# Fitting a minibinder to an archaeal flavodoxin-like protein

The surface covered by this binder is made largely of loops, bordered by strand and helix, on an archaeal flavodoxin-like domain-containing protein. It presents glycines and serines, a tryptophan, a methionine and several basic side chains.

Target sequence: MSTIIVYASSGGNTKAVAEYIASKTGGEAVSVSDAGSKDLSSYDTVVIGGRVWAGSIPKELVSYVQKNKDVISQKKSAFYVCCMYNDDKGQNQCDKLASEVGISNHAFFNKGKKLVKENTKPIDDFIATF

Starting binder, a helical protein of 94 residues: QSAKEKFLKFALKNYKKFDDYEHFLDMLFTKAIELGLLPKDFSEVATKFDKVLEKIDEVKKLTEKEVRMIVEAMISGDGDVIKKLKDLLDKRKQ

Backbone model:
């Protein structure tokens, strides 16, 4: 099945998680700045990934999801953030951001690069939901 | 003591505590907003810092000079200052 992961912030953790999801699903990871060339209608699953800065994800990612909300709503969709929290603060923050982007299936990851290298279970559990 | 001096002191006190520089930068953005040093719409600064972050991830430890330049670049939002920081980090990784 075809999966696309559109992520914002090419910095390490968010990109590492996106690339890992692509490898496990046989899908494609693309930064939001390059995503305009992709036809979302050709994918079964759309994953949105964002790096949190001071409680927010990049506006370019929010704008991308809003522009494509009709197509995304017709697909299996999931949302993740990479952030500095690993506790209830991280969960509350992710719940709020997921509501703002309109994607209910969501997860957050504290150190995505480290998870990919040393403990993929949290990411694998997320992948199993879509 | 000015907000800029408080921010620099905060950064210098805390940077050695981090092994993940994305966490460090997130903390700095949060603190700079708290101190009123970042504009309401800091997203352009954050976007420019994605490119800087890629270079930071390539060094093992930041120096005090590099932290000072990170602080200056962040609160200025000036593309030339940010470019100088990126160039400095680029040279160091070699």
């Amino acid at each position: 099945m075809s999966t696309i992961i559109v992520y914002a912030s090419s910095g390490g953790n968010t990109k590492a998680v996106a690339e890992y999801i692509a490898s496990k699903t046989g899908g494609e990871a693309v930064s939001v700045s390059d995503a305009g060339s992709k036809d979302l209608s050709s994918y079964d699953t759309v994953v949105i990934g964002g790096r949190v800065w001071a409680g927010s994800i990049p506006k370019e990612l929010v704008s991308y999801v809003q522009k494509n909300k009709d197509v995304i709503s017709q697909k299996k969709s999931a949302f993740y953030v990479c952030c500095m929290y690993n506790d209830d603060k991280g969960q509350n923050q992710c719940d709020k951001l997921a509501s703002e982007v309109g994607i209910s299936n969501h997860a957050f990851f504290n150190k995505g690069k480290k998870l990919v290298k040393e403990n993929t279970k949290p990411i694998d559990d997320f992948i199993a939901t879509f | 003591q000015s907000a800029k001096e408080k921010f620099l002191k905060f950064a210098l006190k805390n940077y050695k505590k981090f092994d993940d520089y994305e966490h460090f930068l997130d903390m700095l953005f949060t603190k700079a907003i708290e101190l009123g040093l970042l504009p309401k719409d800091f997203s352009e600064v954050a976007t420019k810092f994605d490119k800087v972050l890629e270079k930071i991830d390539e060094v093992k430890k930041l120096t005090e000079k590099e932290v000072r330049m990170i602080v200056e670049a962040m609160i200025s939002g000036d593309g030339d200052v940010i470019k100088k920081l990126k160039d400095l980090l680029d040279k160091r990784k070699q």

The binder's second and third helices and nearby loops face target Ser9 to Asn13, Arg51 to Ala54, Lys59, Cys83, Met84, Asn110 and Lys111. All structures and binding outcomes here are a model's in silico predictions, not measurements. Each round mutates the best binder so far, called the reference, and is compared with it.

## Round 1: H23N and F42H

This pair is predicted to improve binding. In helix 2, binder His23 hydrogen-bonds to the backbone of target Cys83 and Asn110. The smaller Asn23 instead hydrogen-bonds to target Arg51 and Asn110, still touching Met84. In the loop, binder His42 keeps the phenylalanine's packing against target Trp53 and Ala54 and adds a hydrogen bond to the Trp53 backbone. Either change may help, and both enter the reference.

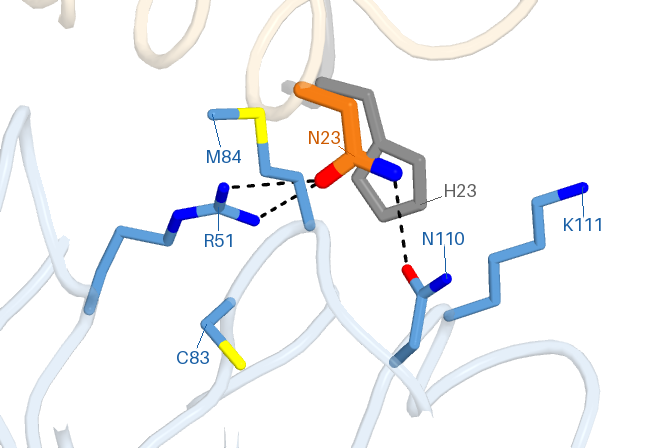
H23N, with the old side chain gray, the new one orange, and target Arg51, Cys83, Met84, Asn110 and Lys111 blue. Dashes in these pictures mark polar contacts in a single prediction; the text counts only contacts that most of the models share.

## Round 2: D26W, H42T and D50Q

The modelled interaction gets much weaker, and no reliable pose emerges. In the reference, binder Asp26 pairs with target Arg51, lies against Trp53 and Met84, and hydrogen-bonds to the Ala54 backbone. Tryptophan may be too bulky there. The other mutations alter binder His42 and helix 3's Asp50, which bonds to the backbone of target Ser10 and Gly11, so blame is uncertain.

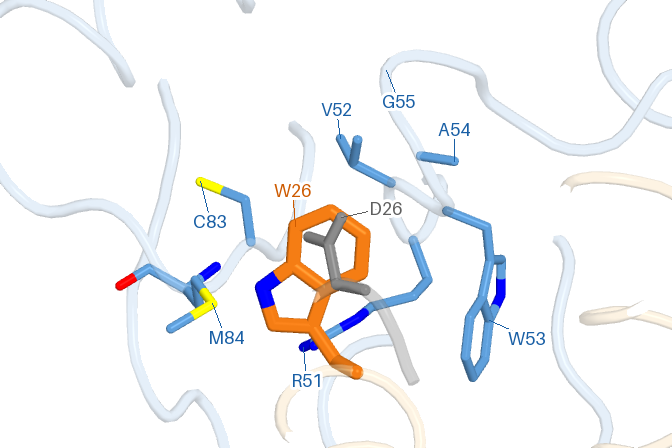
D26W beside target Arg51, Trp53, Ala54 and Met84.

## Round 3: D20P, E22R and N23F

These mutations are computed to be strongly unfavorable, leaving the binder's placement uncertain. Binder Asp20 and Glu22 normally hydrogen-bond to target Asn13, and Glu22 forms a salt bridge with target Arg51. Arginine would bring like charges together, while proline and phenylalanine lack the polar side chains of binder Asp20 and Asn23.

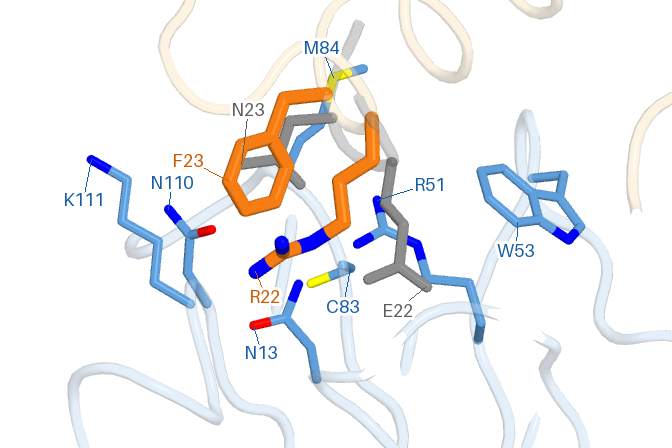
E22R and N23F laid onto the reference pose, near target Asn13, Arg51, Met84 and Asn110.

## Round 4: N23V and E54Y

The variant underperforms in silico. Binder Val23 still touches target Met84 but cannot make the asparagine's hydrogen bonds to Arg51 and Asn110. Binder Tyr54 rests against target Ser10, which the glutamate only grazed, while binder Tyr21 loses its hold on target Gly11. The new packing apparently does not repay the lost polar contacts.

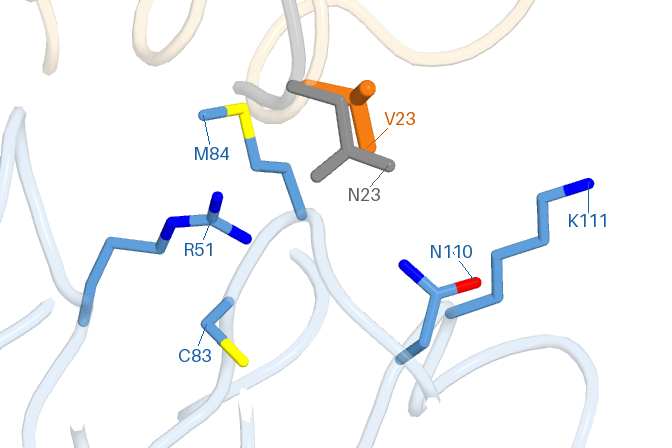
N23V among target Arg51, Cys83, Met84 and Asn110.

## Round 5: L25V and D26W

Together these are predicted to diminish binding sharply, and the model finds no dependable arrangement. Valine shortens binder Leu25, which leans on target Trp53, and tryptophan again displaces the polar Asp26. A second large loss involving D26W strengthens the suspicion of crowding, though neither round tests it alone.

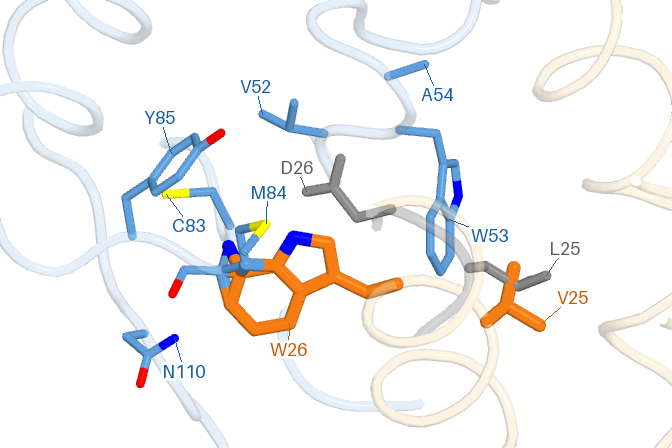
D26W and L25V near target Trp53, Ala54 and Met84.

## Round 6: D20Q, D26T and K51E

Predicted binding is severely impaired, with no trustworthy pose. Binder Lys51 only brushes target Ser10, so the changes at Asp20 and Asp26 are likelier causes. Threonine is small and polar, but its branched side chain may not reach the target Ala54 backbone as aspartate does.

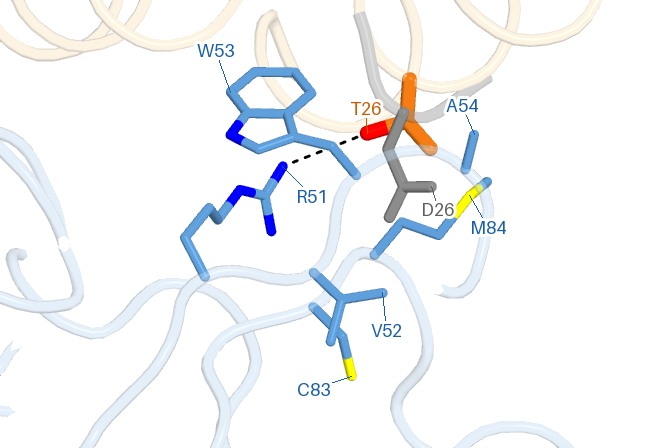
D26T beside target Arg51, Trp53, Ala54 and Met84.

## Round 7: Y21E and E22L

The modelled interaction gets weaker. Binder Glu21 gives up the tyrosine's contacts with target Gly11. Binder Leu22 still lies against target Gly11 and Trp53 and keeps its backbone bond to Arg51, but loses the salt bridge and the hydrogen bond to Asn13. Filling this space seems insufficient without the carboxylate.

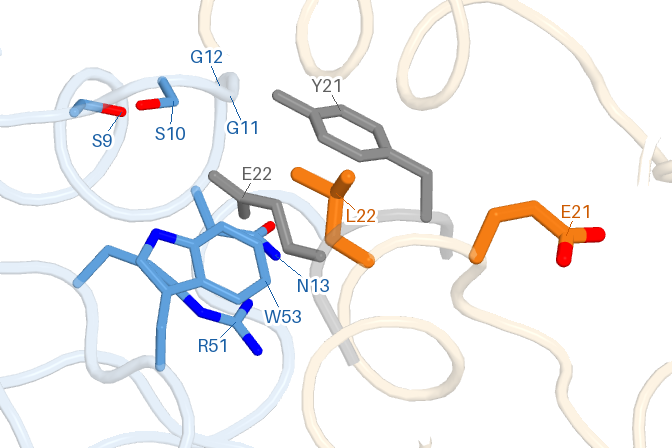
E22L and Y21E near target Gly11, Asn13, Arg51 and Trp53.

## Round 8: E22K and A46S

This combination underperforms badly in silico. Binder Lys22 retains the backbone bond to target Arg51 and contact with Trp53, but loses the salt bridge and the link to Asn13. Binder Asn23 also lets go of target Asn110. In helix 3, Ser46 touches target Trp53 just as alanine does, so charge reversal beside Arg51 is the more plausible cause.

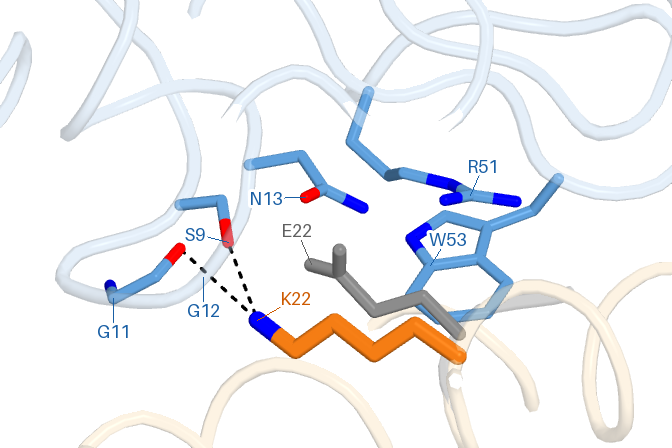
E22K facing target Asn13, Arg51 and Trp53.

## Round 9: F29H and E54H

The pair is computed to be unfavorable. Binder Phe29, in helix 2, sits against target Trp53, whereas the smaller, more polar histidine hardly reaches it. Binder His54 loses an already faint contact with target Ser10. Poorer hydrophobic cover for the tryptophan is a reasonable explanation.

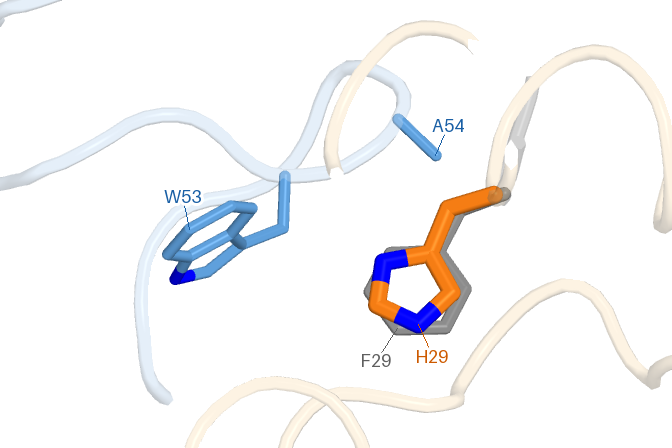
F29H next to target Trp53 and Ala54.

## Round 10: E22Y, L25Y and K40M

These changes are predicted to impair binding greatly, and no convincing complex forms. Binder Lys40 has no lasting target contact to lose. The tyrosines, however, remove Glu22's charge and add bulk where binder Glu22 and Leu25 already meet target Trp53, which may overfill the space.

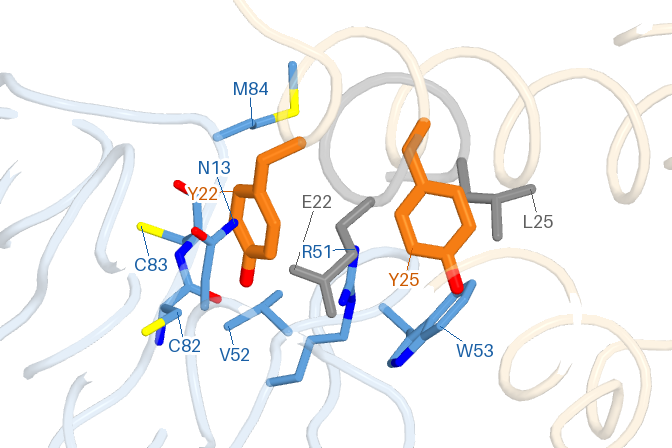
E22Y and L25Y near target Asn13, Arg51 and Trp53.

## Round 11: D20E, D26N and F29I

Predicted binding is essentially unchanged, and the reference stays. Binder Glu20 preserves the hydrogen bond to target Asn13, and Ile29 supplies hydrophobic contact with Trp53 and Ala54. Binder Asn26 loses the salt bridge to target Arg51 but keeps the aspartate's packing and its bond to the Ala54 backbone. Shape and hydrogen bonding may therefore matter more than charge at position 26.

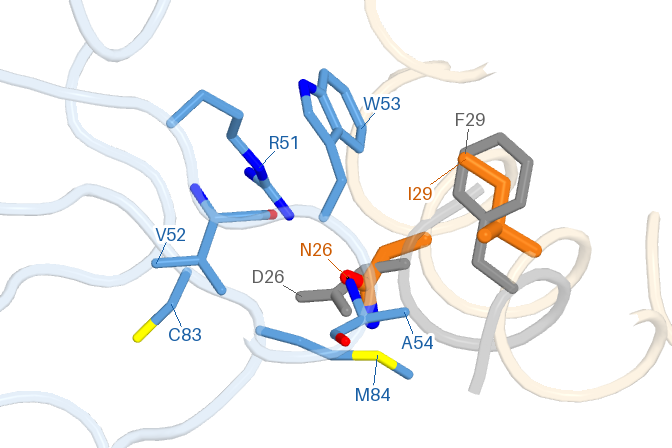
D26N and F29I beside target Arg51, Trp53, Ala54 and Met84.

## Round 12: N23M, D26L and A46I

The modelled interaction becomes far weaker, without a credible pose. Hydrophobic side chains replace binder Asn23 and Asp26, removing groups that bond to target Arg51, Asn110 and Ala54. Leucine resembles aspartate in shape, so shape alone may not suffice, although isoleucine at binder position 46 could also crowd target Trp53.

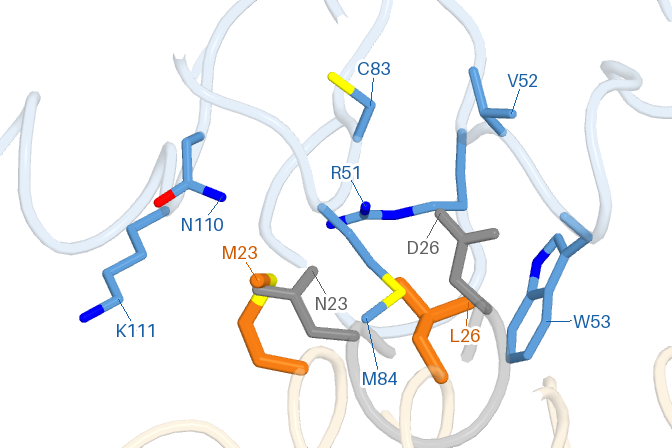
D26L and N23M near target Arg51, Trp53, Met84 and Asn110.

## Round 13: A46K and K51R

This pair is predicted to diminish binding. Binder Lys46 touches target Trp53 as alanine does, and binder Arg51 loses the lysine's slight contact with target Ser10. Elsewhere, binder Tyr21 leaves target Gly11 while Asp19 and Asp20 engage target Lys111. These shifts do not clearly explain the loss.

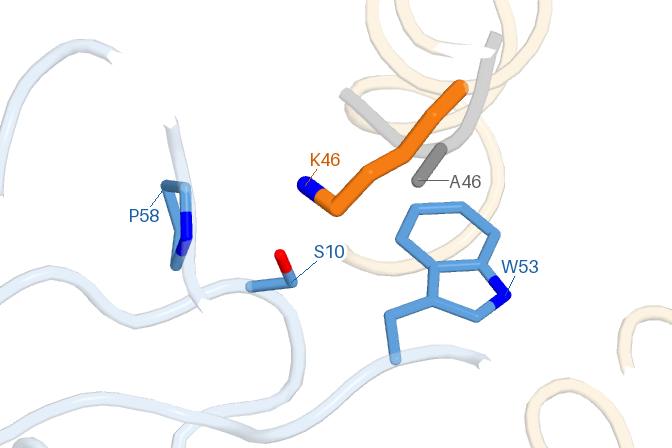
A46K near target Ser10, Trp53 and Pro58.

## Round 14: D41L, D50N and K51H

The variant performs about as well as the reference in silico and is not kept. Binder Leu41 forfeits the loop's salt bridge to target Lys59. Binder Asn50 keeps touching target Trp53 but drops the backbone bonds to Ser10 and Gly11, while His51 remains marginal. The lost contacts may be dispensable, or offset by new ones from binder Asp19 and Asp20 to target Lys111.

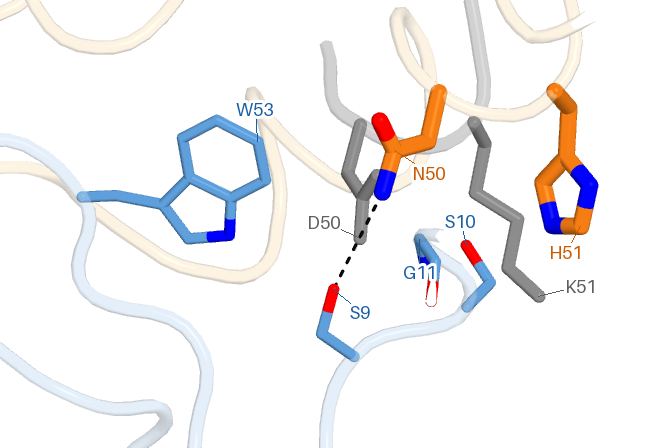
D50N and K51H near target Ser9, Ser10, Gly11 and Trp53.

## Round 15: A46S, E66Q and K83Q

These mutations are predicted to boost binding, and all enter the reference. Binder Ser46 lies against target Trp53 like the alanine before it, while positions 66 and 83, in helices 4 and 5, make no persistent target contact. Binder Asp19 and Asp20 engage target Lys111, and Glu22 gains a bond to the Gly12 backbone while losing its backbone bond to Arg51. Binder Tyr21 leaves target Gly11.

Similar shifts accompany the loss in round 13, so the contacts do not account for the gain. Serine's acceptance here does, however, point to E22K as the problem in round 8.

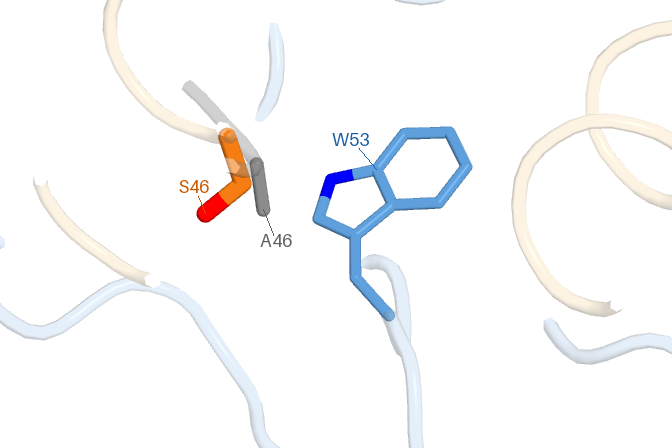
A46S beside target Trp53.

## Round 16: D19E, D20P and E22R

The set is computed to be highly unfavorable, and the pose becomes unreliable. Glutamate conserves the charge with which binder Asp19 meets target Lys111. The other mutations repeat those of round 3, removing side chains that bond to target Asn13 and placing a positive charge by Arg51. This time the large loss occurs with binder Asn23 intact.

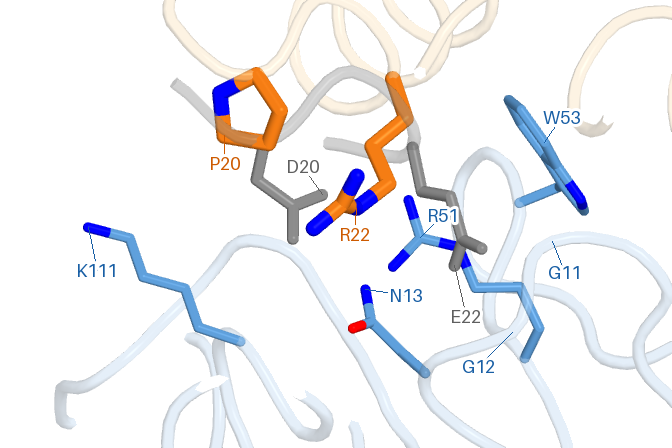
E22R and D20P near target Gly12, Asn13, Arg51 and Lys111.

## Round 17: D19F, D26R and D57R

Predicted binding weakens drastically, with no well-defined placement. In the reference, binder Asp19 pairs with target Lys111, Asp26 with Arg51, and Asp57 bonds to the target Gly12 backbone. Replacing these acids with bulky, mostly positive residues probably adds both crowding and repulsion against a basic surface.

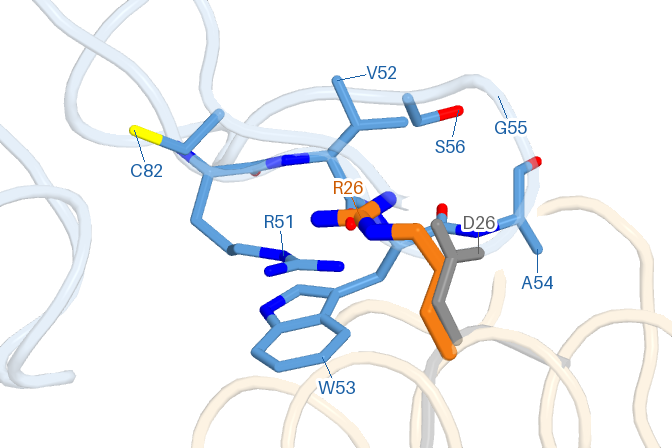
D26R laid onto the reference pose, near target Arg51, Trp53 and Ala54.

## Round 18: N23L and D57W

The variant underperforms in silico. Binder Leu23 nestles against target Cys83, Met84, Asn110 and Lys111, but loses the hydrogen bonds to Arg51 and Asn110. Binder Trp57, in helix 3, trades a bond to the target Gly12 backbone for packing on Gly11, Gly12 and Lys113. As in round 4, added packing seems a poor substitute for hydrogen bonds.

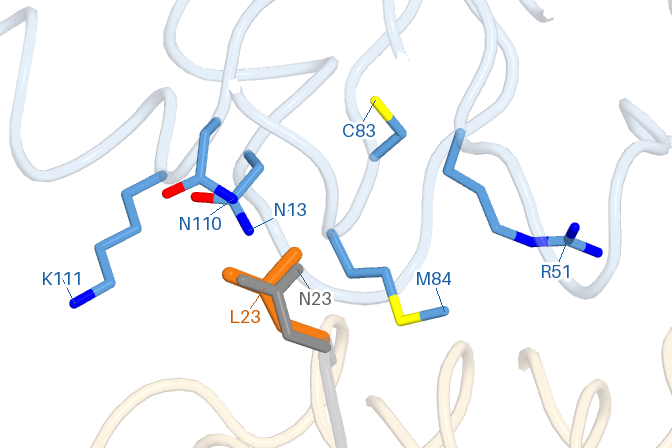
N23L among target Arg51, Cys83, Met84, Asn110 and Lys111.

## The resulting design

The best design is the reference from round 15, carrying H23N, F42H, A46S, E66Q and K83Q. It far outperforms the starting binder in silico, and its interface is modelled with confidence.

Final sequence: QSAKEKFLKFALKNYKKFDDYENFLDMLFTKAIELGLLPKDHSEVSTKFDKVLEKIDEVKKLTEKQVRMIVEAMISGDGDVIQKLKDLLDKRKQ

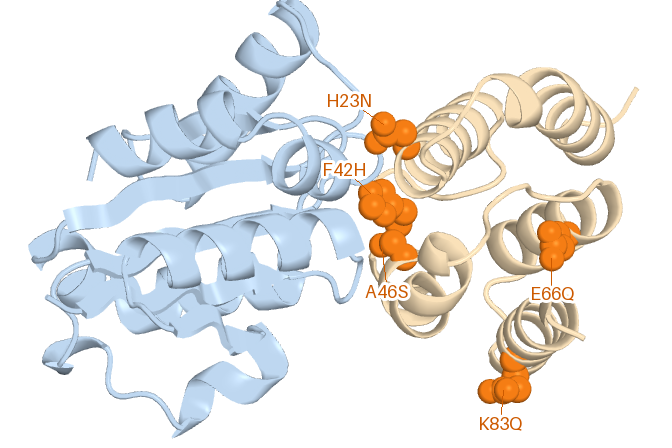
The final complex, with the target pale blue, the binder pale orange, and side chains that differ from the start as orange spheres.

## What this target wants

The predictions favor a polar face on binder helix 2, although no mutation is tested alone. Position 22 suits glutamate, which joins target Asn13 and Arg51. Position 23 suits asparagine, bonding to target Arg51 and Asn110. Position 26 suits aspartate or asparagine, compact enough to sit by target Trp53 and Met84 while bonding to the Ala54 backbone. Just before the helix, acids at binder positions 19 and 20 complement target Lys111 and Asn13.

Around target Trp53, the predictions favor close cover from the binder: leucine at 25 and 53, phenylalanine or isoleucine at 29, a ring such as histidine at 42, and a small serine or alanine at 46. Binder Asp41 and Asp50 appear more negotiable.

The changes to avoid, by these predictions, are positive charge facing target Arg51, bulky side chains at binder positions 22 and 26, and hydrophobic replacements that sacrifice the hydrogen bonds of positions 22, 23 and 26.